# Minibinder variants against a Shewanella protein acetyllysine N-acetyltransferase

The target was protein acetyllysine N-acetyltransferase from Shewanella.

Target sequence: MSKPEIDPNHIVVFTGAGISADQLATFTDDNGLWLKYRVEEVSSAQALKAYPEKVIDFYNFRKQEVLSAHPNPAHIAIAELEKKYRVSVVTSNVDNLHERAGSTQVYHVHGSLFEARHLESDVSFSIGDRLYSLENNERPHVVLFGEQVPNLYEVKKLFKTASKVLIVGTSLTVKPVCNLPKYARGRAEKILVSKHVNKRPYGFEFIPLDAIIAVPLIVKRWLNQH

Starting binder: QEKVSPELAAKWIFAAGHLASMGPLSGASKNVIRDMFDYMTDENRRRGAAYLVENHSDEVLDSIADALSPEDRAKFEKFRAEAQ

Backbone model:
């Protein structure tokens, strides 16, 4: 009785770094950022406290990469689903490529490179395309390693009402967000597109292909359904 | 129905062979392979069959053929035979 009713027109798309791997380095590929930096040195709460200049330089470098990148066919296809469906994009990515592709409902569960907060504050503000300024006491409004992920209550509700759930480009290894697929309903159509996955979530059909190949085909099929 | 470029069709054929070689196709994987072939010209389907014959086992080719529509399957098997 208290379970939300499944909305036949609601799609949740859950994305990780693999959707952008054609243009943006991941920690696991041959040209990944870990070849230049150890994760603990640049993307942890401890690193921000101990060596804030290094952390800010890293995130400014990441932001410059995103500013030079463009939405790929997978981002564009996901945005085009909105021609027919209510689409909720849940992403662990901190870039804005979904928004630039035209997606109108994007939930950044690990924050955004386009937002900042002051080191002593939890109130974020938009900074647009400008880079972070440590002189202005700014830090990225992103979840660093060792920090708590914000409350996922509203995002879990999205999974519970979706009739279709598409997971793209994540190995589902990062807690707590790797558990979000468990909230997808048994009756929902459930597809995972990723080169690799740690453990396939129950009820998901797995397609081990690049997002830029599989996602446009899946989207085209869903747009052509009656 | 608009058909894909030869360049994208080649990437799709490579992906289909890879996908089918990894084990039994899921329903979603079958749908992807079926749609790939639906959007190809017959010229690219023929080239694709030749590539698949050269690079994959009969088991893999049988798995791909099973995913296709009856019409596309018949064409695929014709092109497969031509390539052998």
């Amino acid at each position: 009785m208290s379970k939300p009713e499944i909305d036949p027109n609601h799609i949740v798309v859950f994305t990780g770094a693999g959707i952008s791997a054609d243009q943006l380095a991941t920690f696991t590929d041959d040209n990944g950022l870990w070849l230049k930096y150890r994760v603990e040195e640049v993307s942890s709460a401890q690193a921000l406290k101990a060596y804030p200049e290094k952390v800010i330089d890293f995130y400014n470098f990441r932001k410059q990469e995103v500013l030079s990148a463009h939405p790929n066919p997978a981002h564009i296809a996901i945005a085009e689903l909105e021609k027919k469906y209510r689409v909720s994009v849940v992403t662990s990515n901190v870039d804005n490529l979904h928004e630039r592709a035209g997606s109108t409902q994007v939930y950044h569960v690990h924050g955004s490179l386009f937002e900042a907060r002051h080191l002593e504050s939890d109130v974020s503000f938009s900074i647009g395309d400008r880079l972070y300024s440590l002189e202005n006491n700014e830090r990225p409004h992103v979840v660093l390693f060792g920090e708590q992920v914000p409350n996922l209550y509203e995002v879990k509700k999205l999974f519970k009402t979706a009739s279709k759930v598409l997971i793209v480009g994540t190995s589902l290894t990062v807690k707590p967000v790797c558990n979000l697929p468990k909230y997808a309903r048994g009756r929902a159509e459930k597809i995972l597109v990723s080169k690799h996955v740690n453990k396939r979530p129950y009820g998901f059909e797995f397609i081990p292909l690049d997002a830029i190949i599989a996602v446009p085909l899946i989207v085209k099929r869903w747009l052509n359904q009656h | 129905q608009e058909k894909v470029s030869p360049e994208l069709a080649a990437k799709w054929i490579f992906a289909a062979g890879h996908l089918a070689s990894m084990g039994p196709l899921s329903g979603a994987s079958k749908n992807v392979i079926r749609d790939m072939f639906d959007y190809m010209t017959d010229e690219n389907r023929r080239r694709g069959a030749a590539y698949l014959v050269e690079n994959h086992s009969d088991e893999v080719l049988d798995s791909i053929a099973d995913a296709l529509s009856p019409e596309d399957r018949a064409k695929f098997e014709k092109f497969r035979a031509e390539a052998q």

All structures and binding outcomes here were computed predictions, not laboratory measurements.

## 1. Asn31 to Gln

Put simply, Asn31 to Gln, in the binder's second helix, made predicted binding much weaker. Asn31 had hydrogen-bonded to target Arg221, whereas the longer Gln only rested against it, and binder Ala28 lost contact with target Ile191. The starting binder remained the working design.

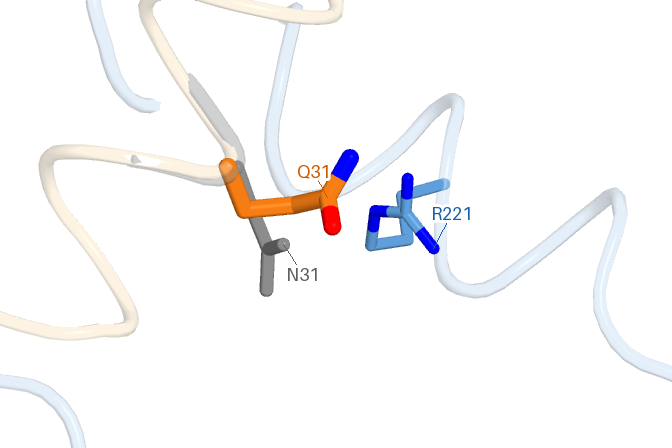
Binder Asn31 to Gln beside target Arg221, with the old side chain gray, the new one orange and target residues blue. Dashes in these pictures mark polar contacts in a single prediction; the text counts only contacts that most of the models share.

## 2. Asp35 to Trp

In terms of predicted binding, Asp35 to Trp was a large step backward. Asp35, in the second helix, had formed a salt bridge with target Arg221, which a bulky, neutral ring cannot replace. The variant could not be placed reliably on the target.

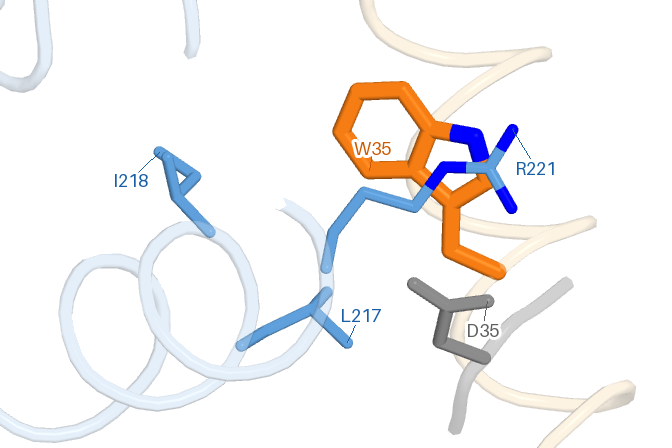
Asp35 to Trp near target Leu217, Ile218 and Arg221.

## 3. Asn31 to Asp

Our model estimated that Asn31 to Asp greatly diminished binding. Despite its complementary charge, Asp lay against target Arg221 without a salt bridge or the original hydrogen bond. Geometry apparently mattered more here than charge.

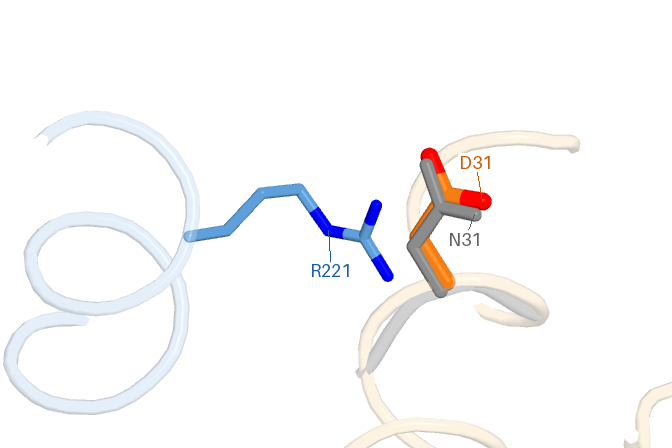
Asn31 to Asp beside target Arg221.

## 4. Lys11 to Phe

The binder with Lys11 to Phe was expected to bind far less avidly than the working design. Lys11, in the first helix, had only grazed target Ile213. A ring might have extended that hydrophobic contact, but the variant's position was uncertain, leaving the loss unexplained.

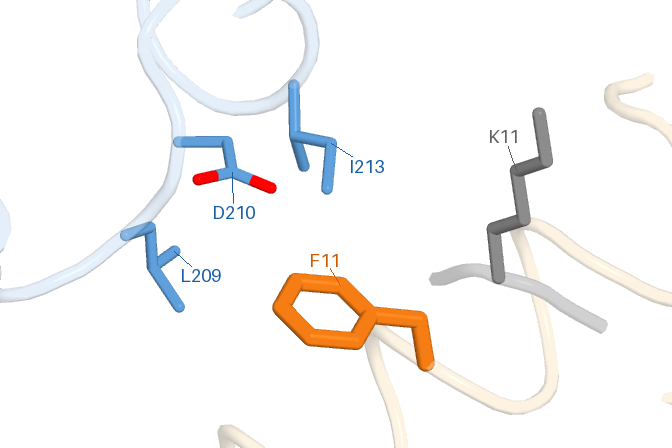
Lys11 to Phe near target Leu209, Asp210 and Ile213.

## 5. Lys11 to Pro

Lys11 to Pro made the modelled binder stick much less tightly. Pro brushed target Ile213 just as Lys had, so the contacts offered no explanation. Proline can disrupt helices, but the similar result with Phe suggested that losing the charged, flexible Lys also mattered.

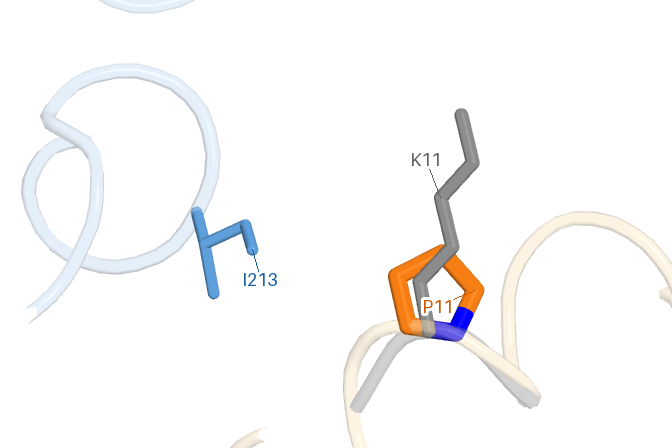
Lys11 to Pro beside target Ile213.

## 6. Trp12 to Tyr

For predicted binding, Trp12 to Tyr was an improvement, and the variant became the working design. Both rings lay against target Ile213 and Leu217 from the binder's first helix. The smaller ring may have fitted this hydrophobic helical surface better, although its unchanged partners did not reveal why.

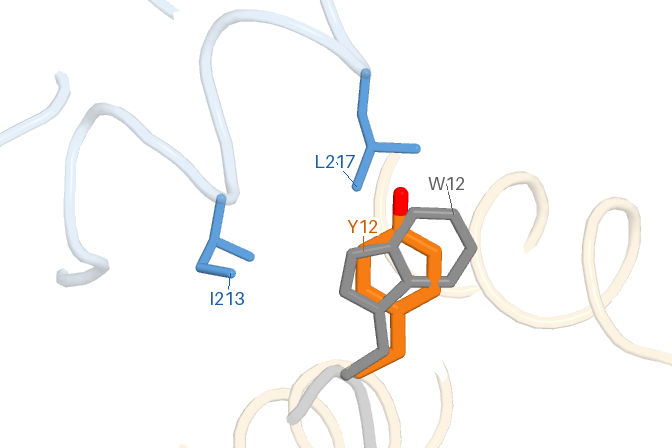
Trp12 to Tyr beside target Ile213 and Leu217.

## 7. Leu19 to Phe

The model estimated that Leu19 to Phe sharply reduced binding. Leu19, in the first helix, had nestled against Pro208 and Leu209 in a target loop. No dependable arrangement emerged with Phe, suggesting that hydrophobicity without the shape of Leu was insufficient.

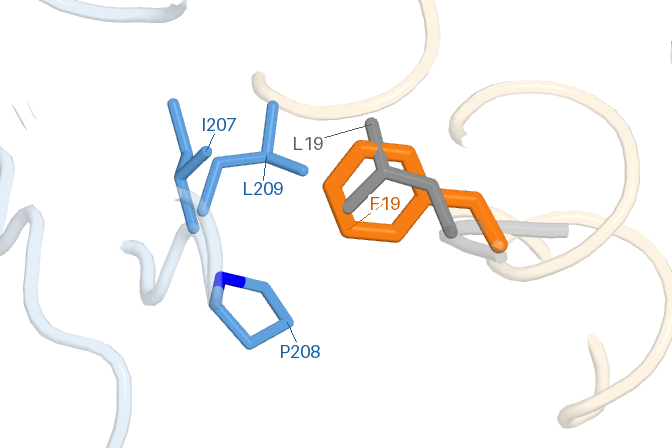
Leu19 to Phe near target Ile207, Pro208 and Leu209.

## 8. Ser29 to Phe

The binder carrying Ser29 to Phe was predicted to bind far less avidly. Ser29, in the second helix, had lightly touched target Phe206 and Ile207, while the variant had no well-defined placement. There may have been too little room for a ring.

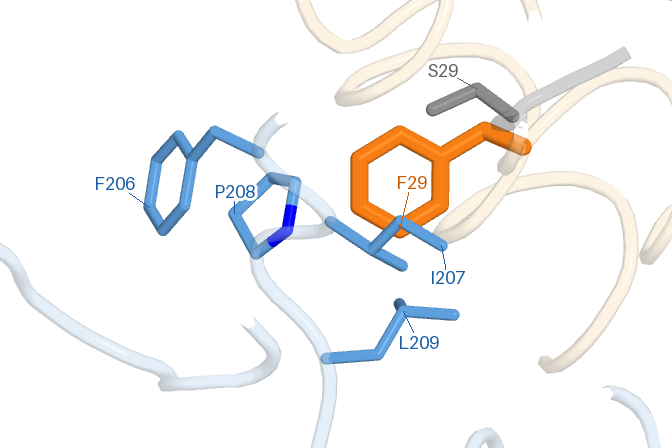
Ser29 to Phe, overlaid on the earlier design's pose, near target Phe206, Ile207, Pro208 and Leu209.

## 9. Asn31 to Arg

In short, Asn31 to Arg loosened predicted binding. In the current working design, Asn31 leaned on target Arg221 without its earlier hydrogen bond. Arg kept that contact and formed salt bridges with target Glu189 and Glu205, but brought a like charge close to Arg221, while binder Ala28 lost contact with target Ile191. These costs probably outweighed the new pairings.

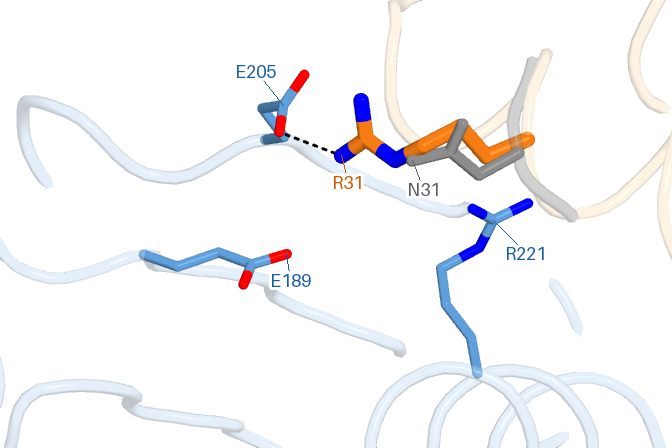
Asn31 to Arg among target Glu189, Glu205 and Arg221.

## 10. Leu19 to Arg

In predicted binding, Leu19 to Arg was a major setback. The model could not settle on a position for this variant. Like Phe, the long, charged Arg probably could not reproduce the compact nonpolar fit of Leu against target Pro208 and Leu209.

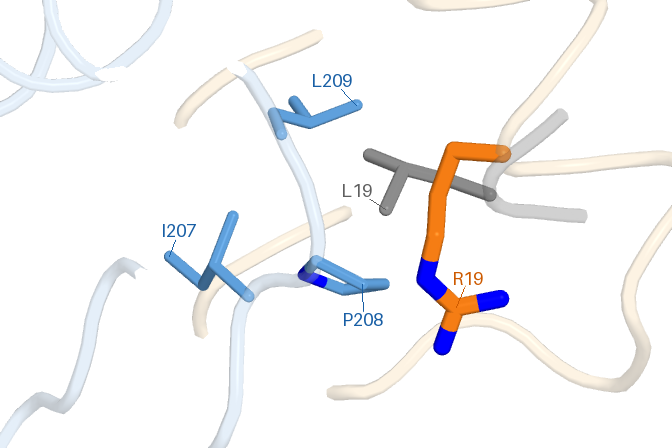
Leu19 to Arg near target Ile207, Pro208 and Leu209.

## 11. Val32 to Leu

Our model estimated that Val32 to Leu boosted binding, and the mutation was carried forward. From the second helix, Val had only skimmed target Ile207, Leu209, Leu217 and Ile218. Leu sat firmly against Ile207 and Leu217, its extra reach probably filling this hydrophobic patch better. Binder His18 also gained a hydrogen bond to the backbone of target Pro208.

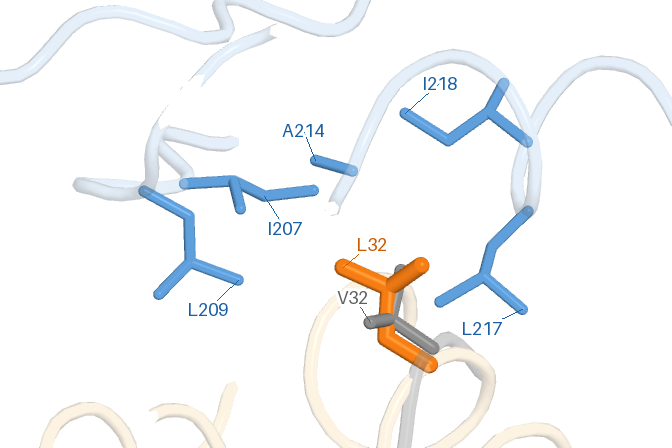
Val32 to Leu among target Ile207, Leu209, Leu217 and Ile218.

## 12. Met22 to Phe, Ser26 to Arg and Asn31 to Tyr

The binder with Met22 to Phe, Ser26 to Arg and Asn31 to Tyr was expected to bind much less avidly. Met22 in the first helix had contacted target Pro208, Ser26 in a loop had hydrogen-bonded to target Glu205, and Asn31 had adjoined target Arg221. With these larger side chains the placement was unreliable, and no single mutation could be blamed.

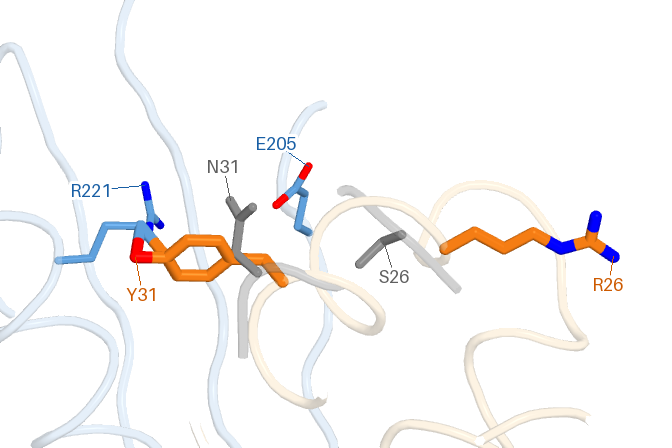
Asn31 to Tyr and Ser26 to Arg near target Glu205 and Arg221.

## 13. Met22 to Phe, Leu32 to Ile and Tyr39 to Glu

Together, Met22 to Phe, Leu32 to Ile and Tyr39 to Glu made the modelled binder stick less tightly. Phe22 retained target Pro208 and added Phe206, while Ile32 kept target Ile207 but exchanged Leu217 for Ile218. In the second helix, Glu39 formed a salt bridge with target Lys220, replacing the contacts of Tyr with Lys220 and Leu217. Reduced coverage of Leu217 was a plausible cause, though no mutation was isolated.

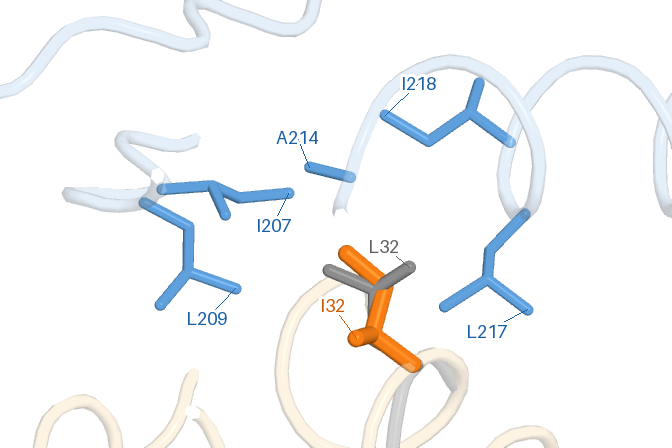
Leu32 to Ile among target Ile207, Leu217 and Ile218.

## 14. Ala15 to Met, Asn31 to Gln and Leu32 to Trp

For predicted binding, combining Ala15 to Met, Asn31 to Gln and Leu32 to Trp was a large step backward. Ala15, in the first helix, had touched target Leu209, Asn31 had met Arg221, and Leu32 had covered Ile207 and Leu217. The variant lacked a trustworthy placement. The added bulk may have crowded the interface, although Gln31 had already fared poorly alone.

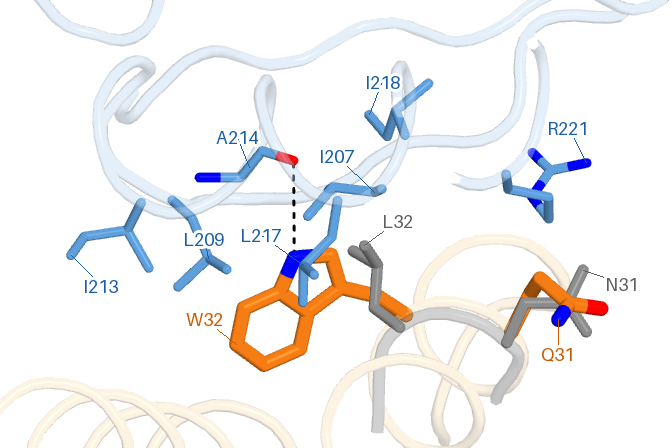
Leu32 to Trp and Asn31 to Gln near target Ile207, Leu217 and Arg221.

## 15. Phe14 to Lys, His18 to Lys and Asp72 to Asn

The model estimated that Phe14 to Lys, His18 to Lys and Asp72 to Asn jointly strengthened binding, and all were adopted. In the first helix, Lys18 preserved the hydrogen bond from His to the backbone of target Pro208. Binder positions 14 (first helix) and 72 (fifth helix) had no persistent target contact before or after. The contacts therefore did not explain the gain, though the binder's more positive charge might have contributed.

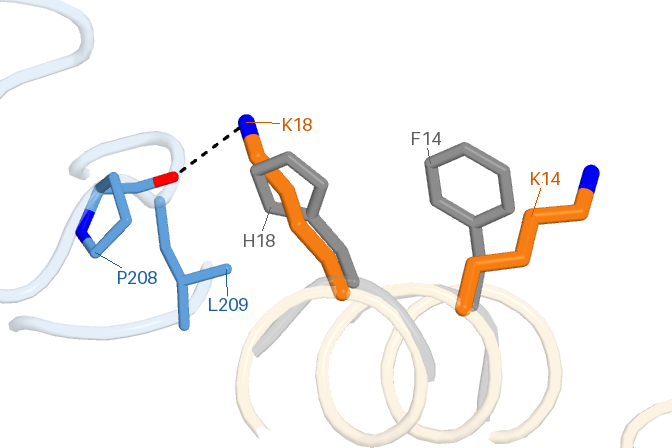
His18 to Lys and Phe14 to Lys, shown with target Pro208 and Leu209.

## 16. Gly27 to Lys

The binder with Gly27 to Lys was expected to bind about as avidly as the working design, which stayed unchanged. Gly27, in the second helix, had been in marginal contact with target Glu205. Lys formed a backbone hydrogen bond to it but no salt bridge, so the added charge apparently offered little.

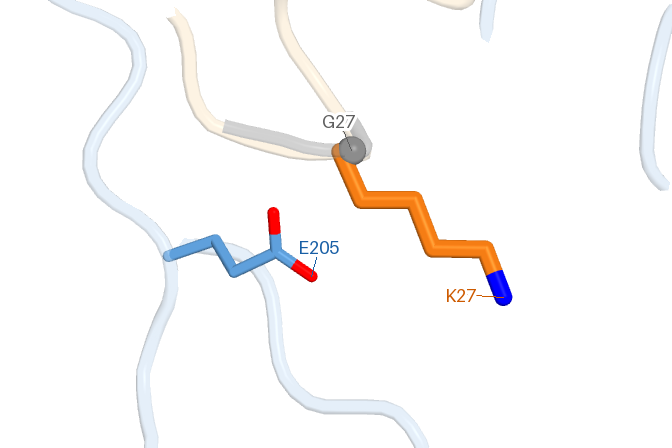
Gly27 to Lys beside target Glu205.

## 17. Leu8 to Trp, Ala28 to Met and Tyr39 to His

Put simply, Leu8 to Trp, Ala28 to Met and Tyr39 to His together weakened predicted binding. In the first helix, Trp8 engaged target Ile212 and Ile213, where Leu had only grazed Ile213. Met28, in the second helix, kept the backbone hydrogen bond to target Glu205 but traded nonpolar contact there for Ile191, Ile207, Ile218 and Arg221. Binder Ser29 gained a backbone hydrogen bond to Glu205.

His39 hydrogen-bonded to target Lys220 but gave up the contact Tyr had made with Leu217. Binder Lys11 also lost target Ile213, and binder Leu19 lost Pro208. The new contacts may have come at the expense of the established fit, but individual effects could not be separated.

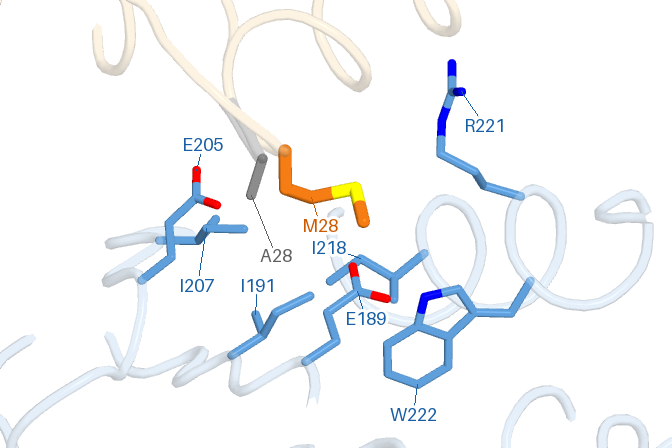
Ala28 to Met among target Ile191, Glu205, Ile207, Ile218 and Arg221.

## The final design and what the target favored

The best design was variant 15, carrying Trp12 to Tyr, Phe14 to Lys, His18 to Lys, Val32 to Leu and Asp72 to Asn. It was predicted to bind far better than the starting binder, with a confidently modelled interface.

Final binder: QEKVSPELAAKYIKAAGKLASMGPLSGASKNLIRDMFDYMTDENRRRGAAYLVENHSDEVLDSIADALSPENRAKFEKFRAEAQ

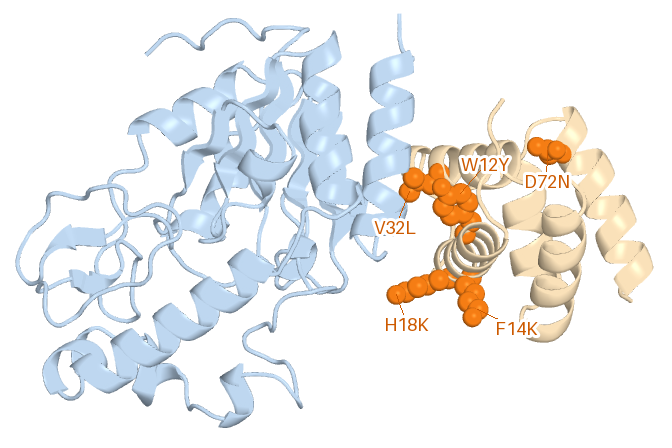
The final complex, with the target pale blue, the binder pale orange and side chains differing from the start as orange spheres.

The predictions favored closely fitted side chains over the target's hydrophobic surface: binder Tyr12 on Ile213 and Leu217, Leu19 on Pro208 and Leu209, and Leu32 on Ile207 and Leu217. Supporting contacts ran from binder Lys11 to target Ile213, Ala15 to Leu209, Met22 to Pro208, Met36 to Leu217, and Tyr39 to Leu217 and Lys220.

Among polar contacts, they favored acidic Asp35 and compact, neutral Asn31 beside target Arg221. Binder Ser26 and the Ala28 backbone hydrogen-bonded to target Glu205, and binder Lys18 to the Pro208 backbone.

They disfavored the tested rings at binder positions 11, 19, 29 and 35, Pro at 11, Arg at 19, and every replacement tried for Asn31. New salt bridges or broader contacts did not improve predicted binding in variants that also gave up established hydrophobic contacts.